The target is the protein-export protein SecB from Rhodobacterales.

Target sequence: MADNETPENDTPQKPVQPPQITNRIVAQYVRDMSFENILAQKGISGDATPDIQARVDVEARKRGGDDQFEVITKLNITSKTKEKGETLFVLEVDYAGVFQVSGVPDEQMGPYLMIECPRLVFPYIRKLVADLTREGGFQSLNLEQFDYVALYRAKLAAQMEAQKKAQENQPVN

Starting nanobody, numbered sequentially along the chain: QVQLQESGGGLVQPGGSLRLSCAASGTILNLDNMGWYRQAPGKERELVASIYSEGFILYAESVEGRFTISRDNVKNTLYLQMNSLKPEDTAMYYCRDFRYGSWGQGTQVTVSS

Predicted structure:
């Protein structure tokens, strides 16, 4: 966010308005989705008390030409029985929003795309997951909002490790 | 007050590789909040890749998987490794510092058979 300018002189000046961030969702869509109902296909033995694990990743890329960015939430949800670890279902969703963003300082655009943008479309992902699990004959899974700051930090750590490993494998010039 | 100088451009065949360099001088910026842009003839300058304060990297859709942005804080140099080059990658490539809005003079990349 840019610093606010303070009026200082006797000359009449229009009040400085605070910077305004605008973020227009231009489009949103499922890029890819799969739901595998393992319970219905194969059954299980014993207690069906579920243990749900969710893995989430966020990716962003610049779209051509119009200050538009595609931000993709990649979600993998696996439900297994607590007792024997037998799979009940696997749900995978790649959900994208396309955002037209203005008012964000250039140096803050990366964190904004990775933290704020996926937050804006989370309610749609939550509903999609709840509907899909219900249609599969399971109790609807109502996701809690993800900690997007923590996800961003984890992605940075993973990128740093990948760069370190790539540098160790390169010939030194 | 950052001065930026690109190098490493040239003529290359489709499928080839080039590594662009952007040497930064003046106020030291830890080589973050910077990016690579390109401008093909008759087109507007477009973002290709950028790196932000905590190391987050953003790529243009058209280059994802083929280009890699990186930095060397010892040499004070930002890099763009360009692999699997295509004729549509032909452009003048520029380095930019986001905090001061500085641009380099550019380096030409030409991909032709």
């Amino acid at each position: 966010m840019a610093d606010n300018e303070t009026p200082e002189n006797d000359t009449p000046q229009k009040p400085v308005q605070p910077p305004q961030i605008t973020n227009r969702i231009v489009a949103q869509y499922v890029r890819d989705m799969s739901f595998e109902n393992i319970l219905a296909q194969k059954g299980i033995s014993g207690d069906a008390t579920p243990d749900i694990q969710a893995r989430v990743d966020v990716e962003a890329r610049k779209r051509g030409g119009d200050d538009q960015f595609e931000v993709i939430t990649k979600l993998n949800i696996t439900s297994k029985t607590k007792e024997k670890g037998e799979t009940l279902f696997v749900l995978e969703v790649d959900y994208a929003g396309v955002f037209q963003v203005s008012g964000v300082p250039d140096e803050q655009m990366g964190p904004y795309l990775m933290i704020e943008c996926p937050r804006l479309v989370f309610p749609y992902i939550r509903k999609l997951v709840a509907d899909l699990t219900r249609e599969g004959g399971f109790q609807s899974l109502n996701l809690e909002q993800f900690d997007y700051v923590a996800l961003y930090r984890a992605k940075l750590a993973a990128q740093m490790e990948a760069q370190k490993k790539a540098q160790e494998n390169q010939p030194v010039n | 007050q950052v001065q930026l100088q690109e190098s490493g451009g040239g003529l290359v065949q489709p499928g080839g590789s080039l590594r662009l360099s952007c040497a930064a001088s003046g106020t030291i910026l830890n080589l973050d909040n910077m990016g690579w842009y390109r401008q093909a003839p008759g087109k507007e300058r477009e973002l290709v890749a950028s790196i932000y304060s905590e190391g987050f990297i953003l790529y243009a859709e058209s280059v994802e998987g083929r280009f890699t942005i990186s930095r060397d804080n010892v040499k004070n140099t930002l890099y763009l490794q360009m692999n699997s080059l295509k004729p549509e990658d032909t452009a003048m490539y520029y380095c930019r510092d986001f905090r001061y809005g500085s641009w380099g003079q550019g380096t030409q990349v030409t991909v032709s058979s």

All structures and binding effects described here were predicted by computation, and none was measured in a laboratory.

The first trial made the edit Y59L in the nanobody's CDR2, and predicted affinity fell far below that of the starting design. Y59 had formed a backbone-to-backbone hydrogen bond with target K62, whereas the variant could not be placed on the target with confidence. Leucine has the same backbone groups, so that bond alone does not explain the loss. The tyrosine ring may have helped hold this stretch of the nanobody in shape.

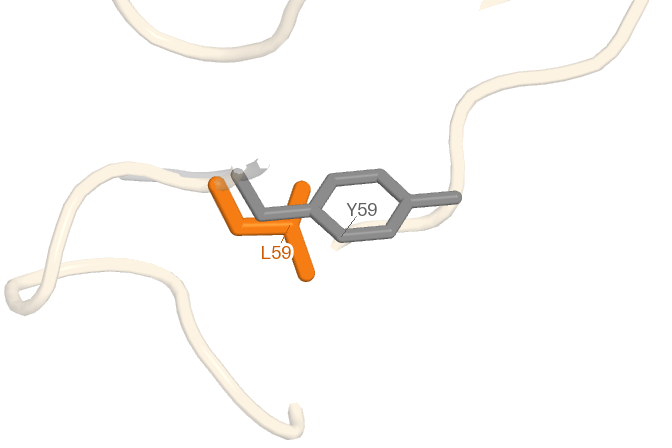
Y59L, with no target residue near enough to draw; close-ups show old side chains in gray, new ones in orange and target residues in blue. Each close-up shows one of several predicted models, with close polar atoms joined by dashes; only those that persist from model to model count as bonds in the text.

Trial 2 combined Y52Q+L58F+Y59H, all in CDR2, and predicted affinity was much lower. Y52 had rested against target E107, M109 and G110, while L58 had touched target A60, R61, F69 and L113. With no reliable pose for the variant, the damage could not be divided among the lost ring at 52, the added bulk at 58 and the change at 59.

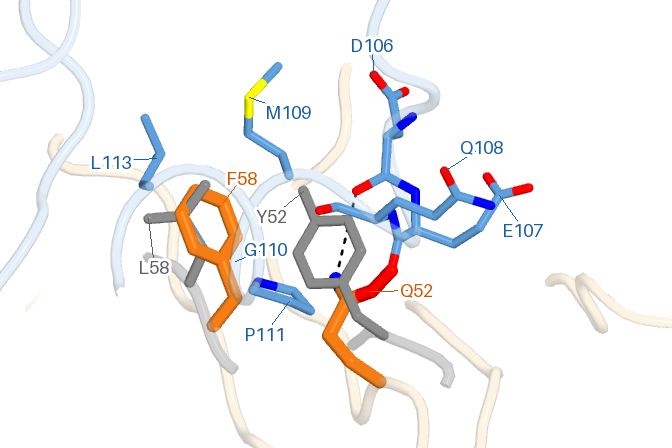
Y52Q and L58F beside target residues D106 to P111 and L113.

With F56H+R96K+R99V in trial 3, predicted affinity was lower, and the nanobody bound in a different modelled pose. In CDR2, F56 had packed against target G110, M114, Y152 and L156, but H56 only grazed target A158. In CDR3, R96 had formed a salt bridge with target D106, whereas K96 merely brushed target D147 and A150. V99, replacing an arginine with no steady partner, packed against target V56 and F146 and made a backbone hydrogen bond with target D147. These new contacts apparently did not make up for the old ones.

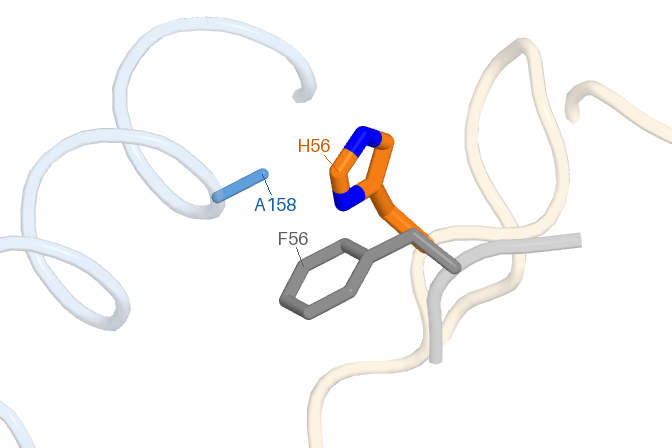
F56H near target A158, with the earlier binder overlaid on the new pose.

Trial 4 introduced G55L in CDR2, which lowered predicted affinity sharply. G55 had made only slight contact with target L156 and Q159, and the leucine variant had no dependable placement. Glycine fits tight spaces and allows backbone angles that other residues disfavor, so a side chain here may have crowded the target helix or strained the loop.

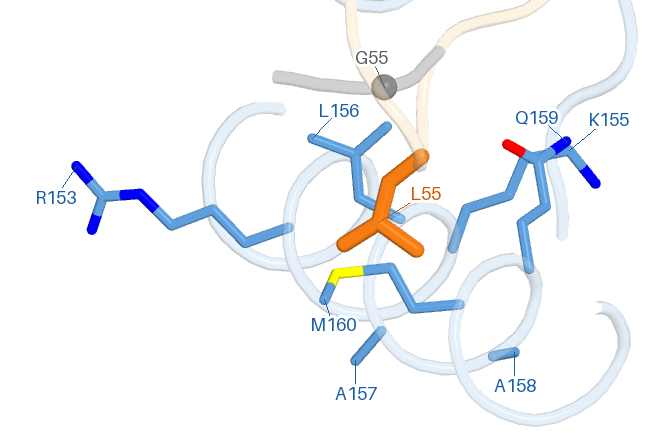
G55L overlaid on the earlier pose, near target R153 and K155 to M160.

Predicted affinity was higher after F56Y in trial 5, and this variant became the current lead. Y56 lay against the same target residues as F56 had: G110, M114, Y152 and L156. The edit preserved an aromatic ring suited to that largely nonpolar patch and added a hydroxyl. No new contact appeared, however, so the source of the gain was unclear.

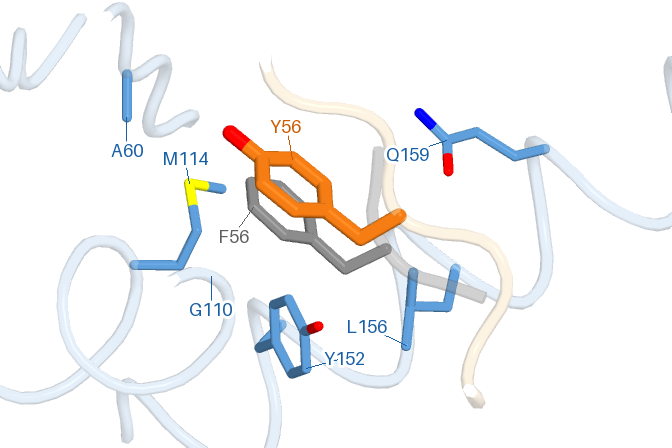
F56Y among target A60, G110, M114, Y152, L156 and Q159.

Trial 6 tested E54F in CDR2 and gave a far lower predicted affinity than the current lead. E54 had leaned on target L156, and no convincing complex emerged with F54. A nonpolar neighbor might seem to invite phenylalanine, but glutamate can offer its methylene groups to a leucine while leaving its charge in water. A rigid ring may have been unable to fit in the same way.

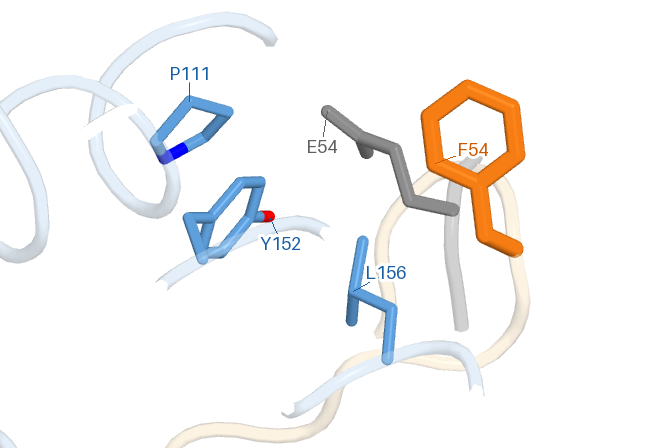
E54F overlaid on the earlier pose, near target P111, Y152 and L156.

In trial 7, I28G+I57L+R99K raised predicted affinity, and all three edits were carried forward in the current lead. Position 28 in CDR1 and position 99 in CDR3 had no steady target contact before or after. In CDR2, I57 had likewise lacked a partner, but L57 lightly touched target Q159 and Q163. Leucine branches farther from the backbone than isoleucine and may have reached this helix more easily, although the gain could not be credited to any one edit.

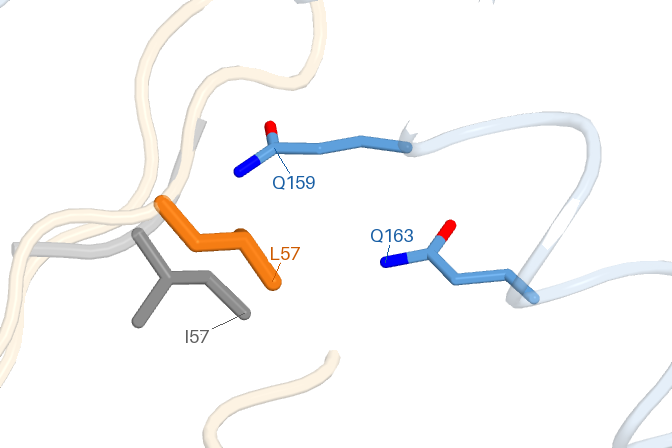
I57L beside target Q159 and Q163.

R96H, the edit in trial 8, left predicted affinity much lower. The lead's R96 had paired with target D106, and the histidine variant yielded no trustworthy pose. Histidine is shorter than arginine and mostly uncharged at neutral pH, so it probably could not sustain the salt bridge.

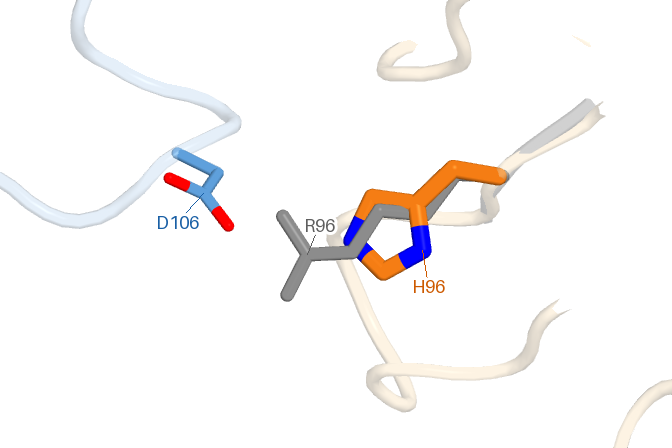
R96H overlaid on the earlier pose, near target D106.

Trial 9 brought together Y52N+Y56R+L58F, and predicted affinity dropped steeply. In the current lead, Y52 had covered target E107, M109, G110 and P111, Y56 had occupied the patch around target M114 and Y152, and L58 had sat against target F69 and L113. The variant's position on the target was uncertain. Two aromatic rings had given way to polar or charged groups while position 58 grew, and any of these changes could have disturbed the packing.

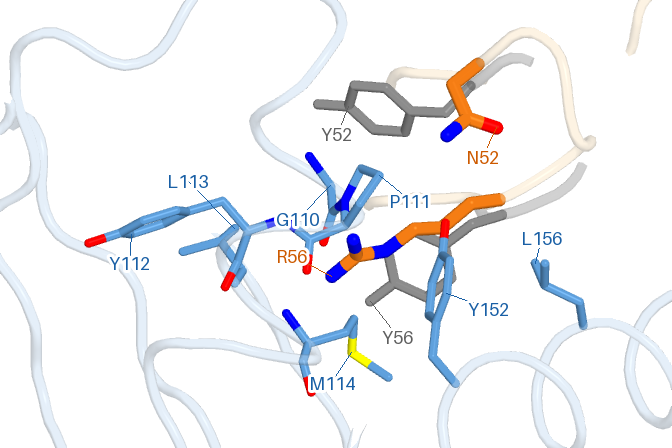
Y56R and Y52N overlaid on the earlier pose, near target G110 to M114, Y152 and L156.

For L31V in trial 10, predicted affinity was higher, and the edit joined the current lead. Neither leucine nor valine at this CDR1 position made steady contact with the target. The gains appeared in CDR2, where Y56 now also packed against target Q159 and L57 settled against target Q163. The smaller side chain may have let the neighboring loops sit a little differently, which would make its effect indirect.

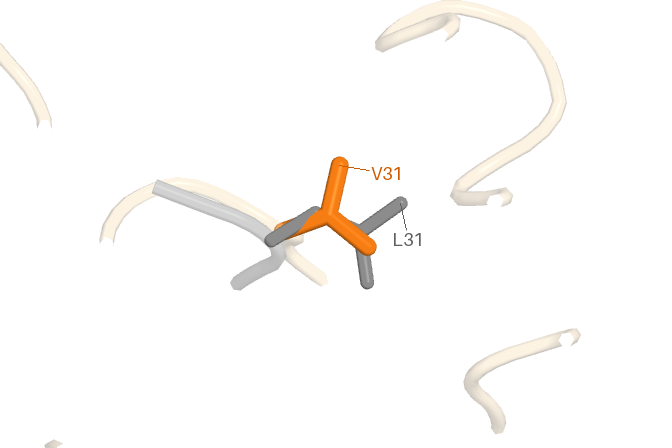
L31V, with no target residue close enough to be drawn.

Trial 11 applied E54R+L58Y+F98R, for which predicted affinity was far lower. E54 had touched target L156, L58 had nestled by target F69 and L113, and F98 in CDR3 had lain against target D106 and E107. Arginine at 98 might look like a good match for those acidic residues, yet no credible pose was found. Since the charge at 54 was reversed and position 58 enlarged at the same time, the trial did not settle the merits of F98R itself.

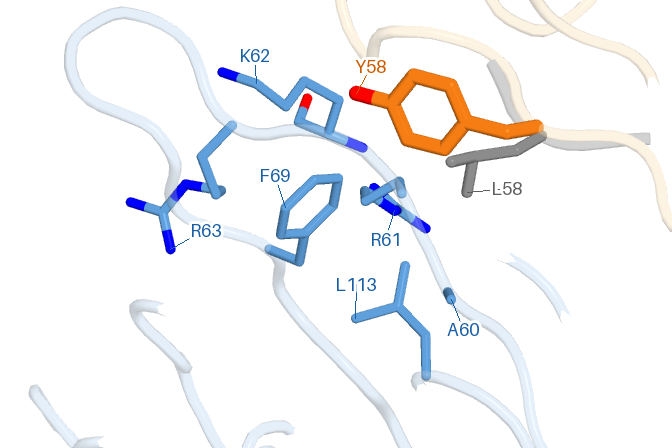
L58Y overlaid on the earlier pose, near target A60 to R63, F69 and L113.

A large fall in predicted affinity followed R96D in trial 12. The salt bridge from R96 to target D106 could not be kept with aspartate, and the model gave no firm placement. The edit put a short, negative side chain opposite an acidic part of the target, likely replacing attraction with repulsion. As histidine had also fared poorly, losing the arginine was probably costly in itself.

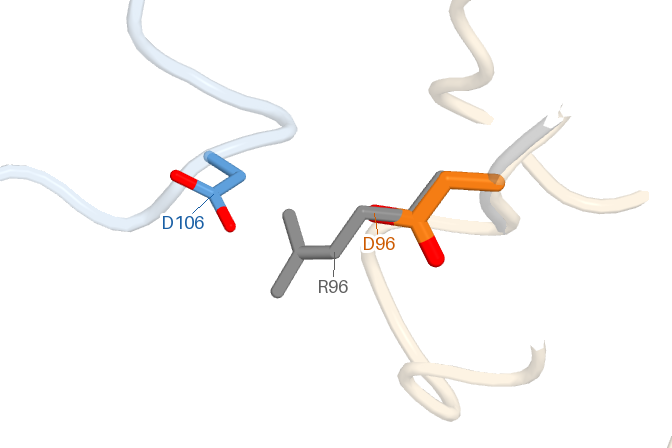
R96D overlaid on the earlier pose, near target D106.

In trial 13, G55Y made predicted affinity much lower. The glycine had just skimmed target L156 and Q159, and the tyrosine variant did not settle into a reliable complex. Aliphatic and aromatic replacements had now behaved alike, suggesting that this position needed glycine's small size or backbone freedom.

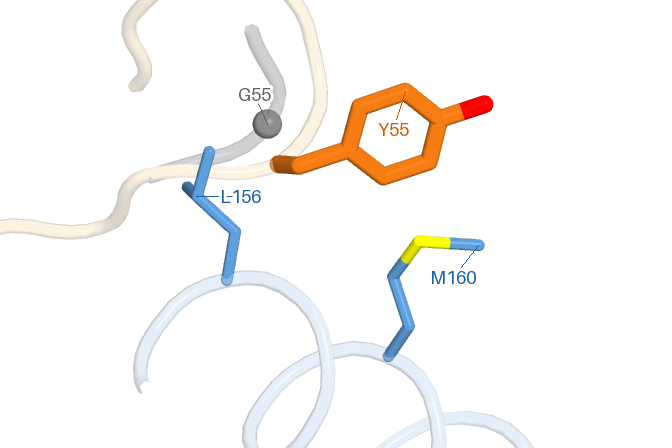
G55Y overlaid on the earlier pose, near target L156 and M160.

Trial 14 made the single edit Y52S, and predicted affinity was far below the current lead's. Y52 had spread across target E107, M109, G110 and P111, while the serine variant could not be positioned with any certainty. Serine retained a hydroxyl but lost the ring and its reach. A glycine leaves the target's helix backbone exposed, and the broad ring probably suited that surface and the adjacent proline.

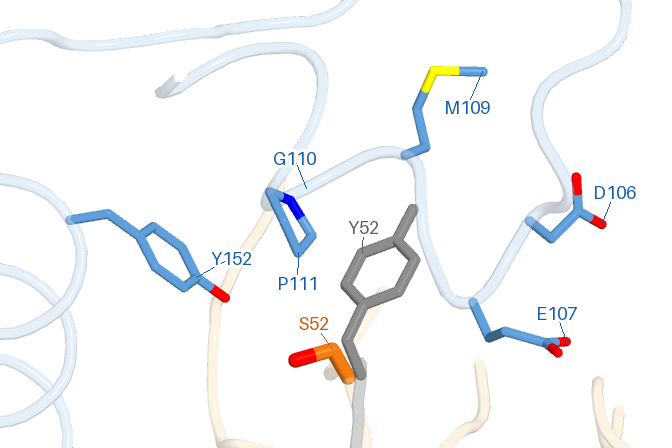
Y52S beside target D106, E107, M109, G110, P111 and Y152.

Predicted affinity was much lower with Y56N+L58Q+R96F in trial 15. By then the lead's Y56 touched target G110, M114, Y152, K155, L156 and Q159, with L58 against target F69 and L113 and R96 paired with target D106. The edits put polar amides at two packing positions and removed the charge from the salt bridge. No dependable pose resulted, and their separate costs could not be told apart.

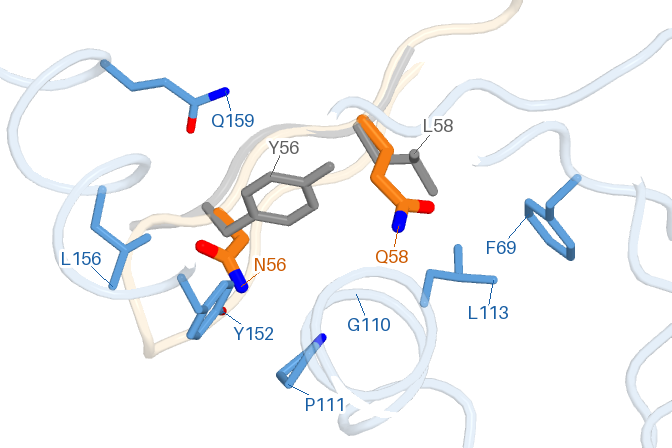
Y56N and L58Q overlaid on the earlier pose, near target F69, G110, P111, L113, Y152, L156 and Q159.

Trial 16 tried Y52I, which also reduced predicted affinity greatly. The contacts of Y52 with target E107 and M109 to P111 gave way to an uncertain placement. Isoleucine is hydrophobic, but it is shorter than tyrosine and branched rather than flat. Together with the serine result, this suggested that neither a hydroxyl nor nonpolar bulk alone could stand in for tyrosine.

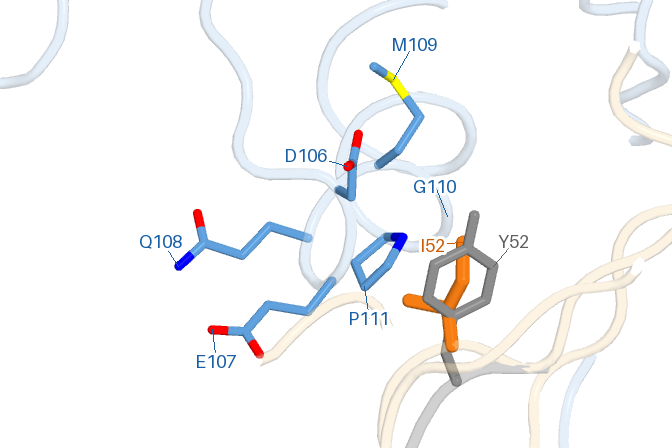
Y52I overlaid on the earlier pose, near target D106 to P111.

When Y56N was made alone in trial 17, predicted affinity was far lower. Y56 had spanned the target surface from G110 and M114 to the helix bearing Y152 and L156, and the asparagine variant lacked a convincing pose. A small polar amide probably could not fill that space. This agreed with phenylalanine and tyrosine being accommodated, and with the losses in the combinations containing histidine or arginine at 56.

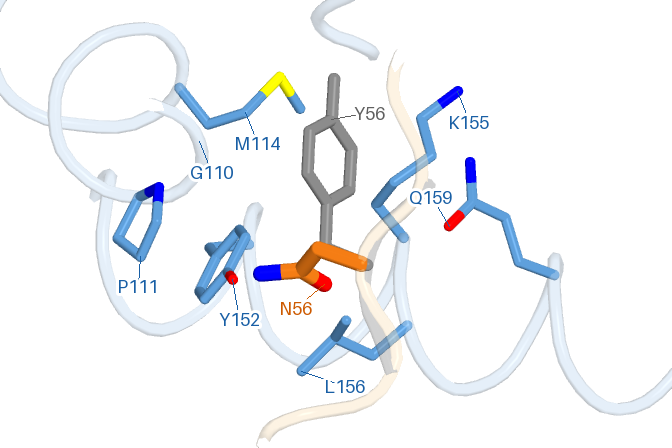
Y56N overlaid on the earlier pose, near target G110, P111, M114, Y152, K155, L156 and Q159.

Trial 18 introduced L57G, and predicted affinity ended up much lower. In the current lead, L57 had packed against target Q163 and hydrogen-bonded through its backbone to target Q159. The glycine variant gave no reliable complex. Removing the side chain eliminated its packing surface and may also have loosened the backbone that held the hydrogen bond.

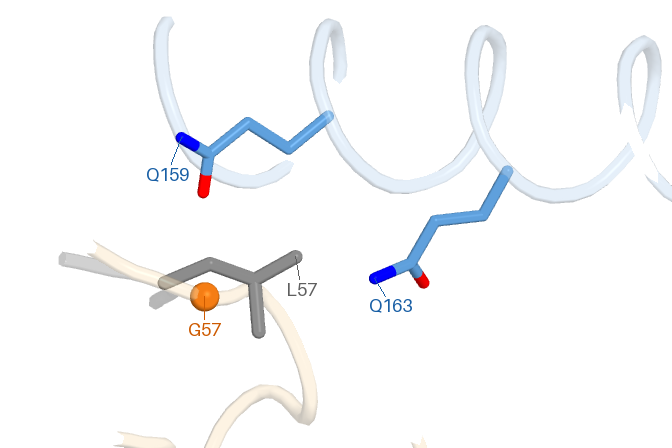
L57G overlaid on the earlier pose, near target Q159 and Q163.

The best design overall was the lead from trial 10, carrying I28G+L31V+F56Y+I57L+R99K. Its interface was modelled with confidence, and its predicted affinity was far higher than that of the starting nanobody.

Final sequence: QVQLQESGGGLVQPGGSLRLSCAASGTGLNVDNMGWYRQAPGKERELVASIYSEGYLLYAESVEGRFTISRDNVKNTLYLQMNSLKPEDTAMYYCRDFKYGSWGQGTQVTVSS

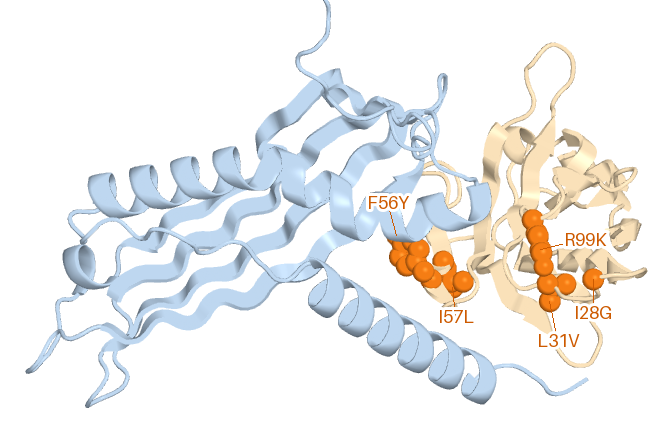
The whole final complex, with the target in pale blue, the binder in pale orange and side chains that differ from the start as orange spheres.

For this target, the predictions favored an interface centered on the nanobody's CDR2. They called for tyrosine at 52 over target E107 to P111 and a large aromatic ring at 56 against target M114, Y152 and L156, with tyrosine ahead of phenylalanine. Glycine at 55, glutamate at 54 and tyrosine at 59 each did better than their replacements. Leucine at 57 supplied contact with target Q159 and Q163. Leucine at 58, against target F69 and L113, seemed worth keeping, although it was only ever changed alongside other residues.

Around that center, the predictions favored the long, positive R96 opposite target D106, with the binder's F98 packed nearby. Framework residues E61 and E64 formed salt bridges with target R63 and R61, respectively, but were never varied. The modelled results argued against small or non-aromatic residues at 52 and 56, bulky ones at 54 and 55, glycine at 57, and loss of the arginine at 96. Gains in predicted affinity came from mostly conservative edits that preserved the central contacts, including valine at 31, which had no steady contact with the target at all.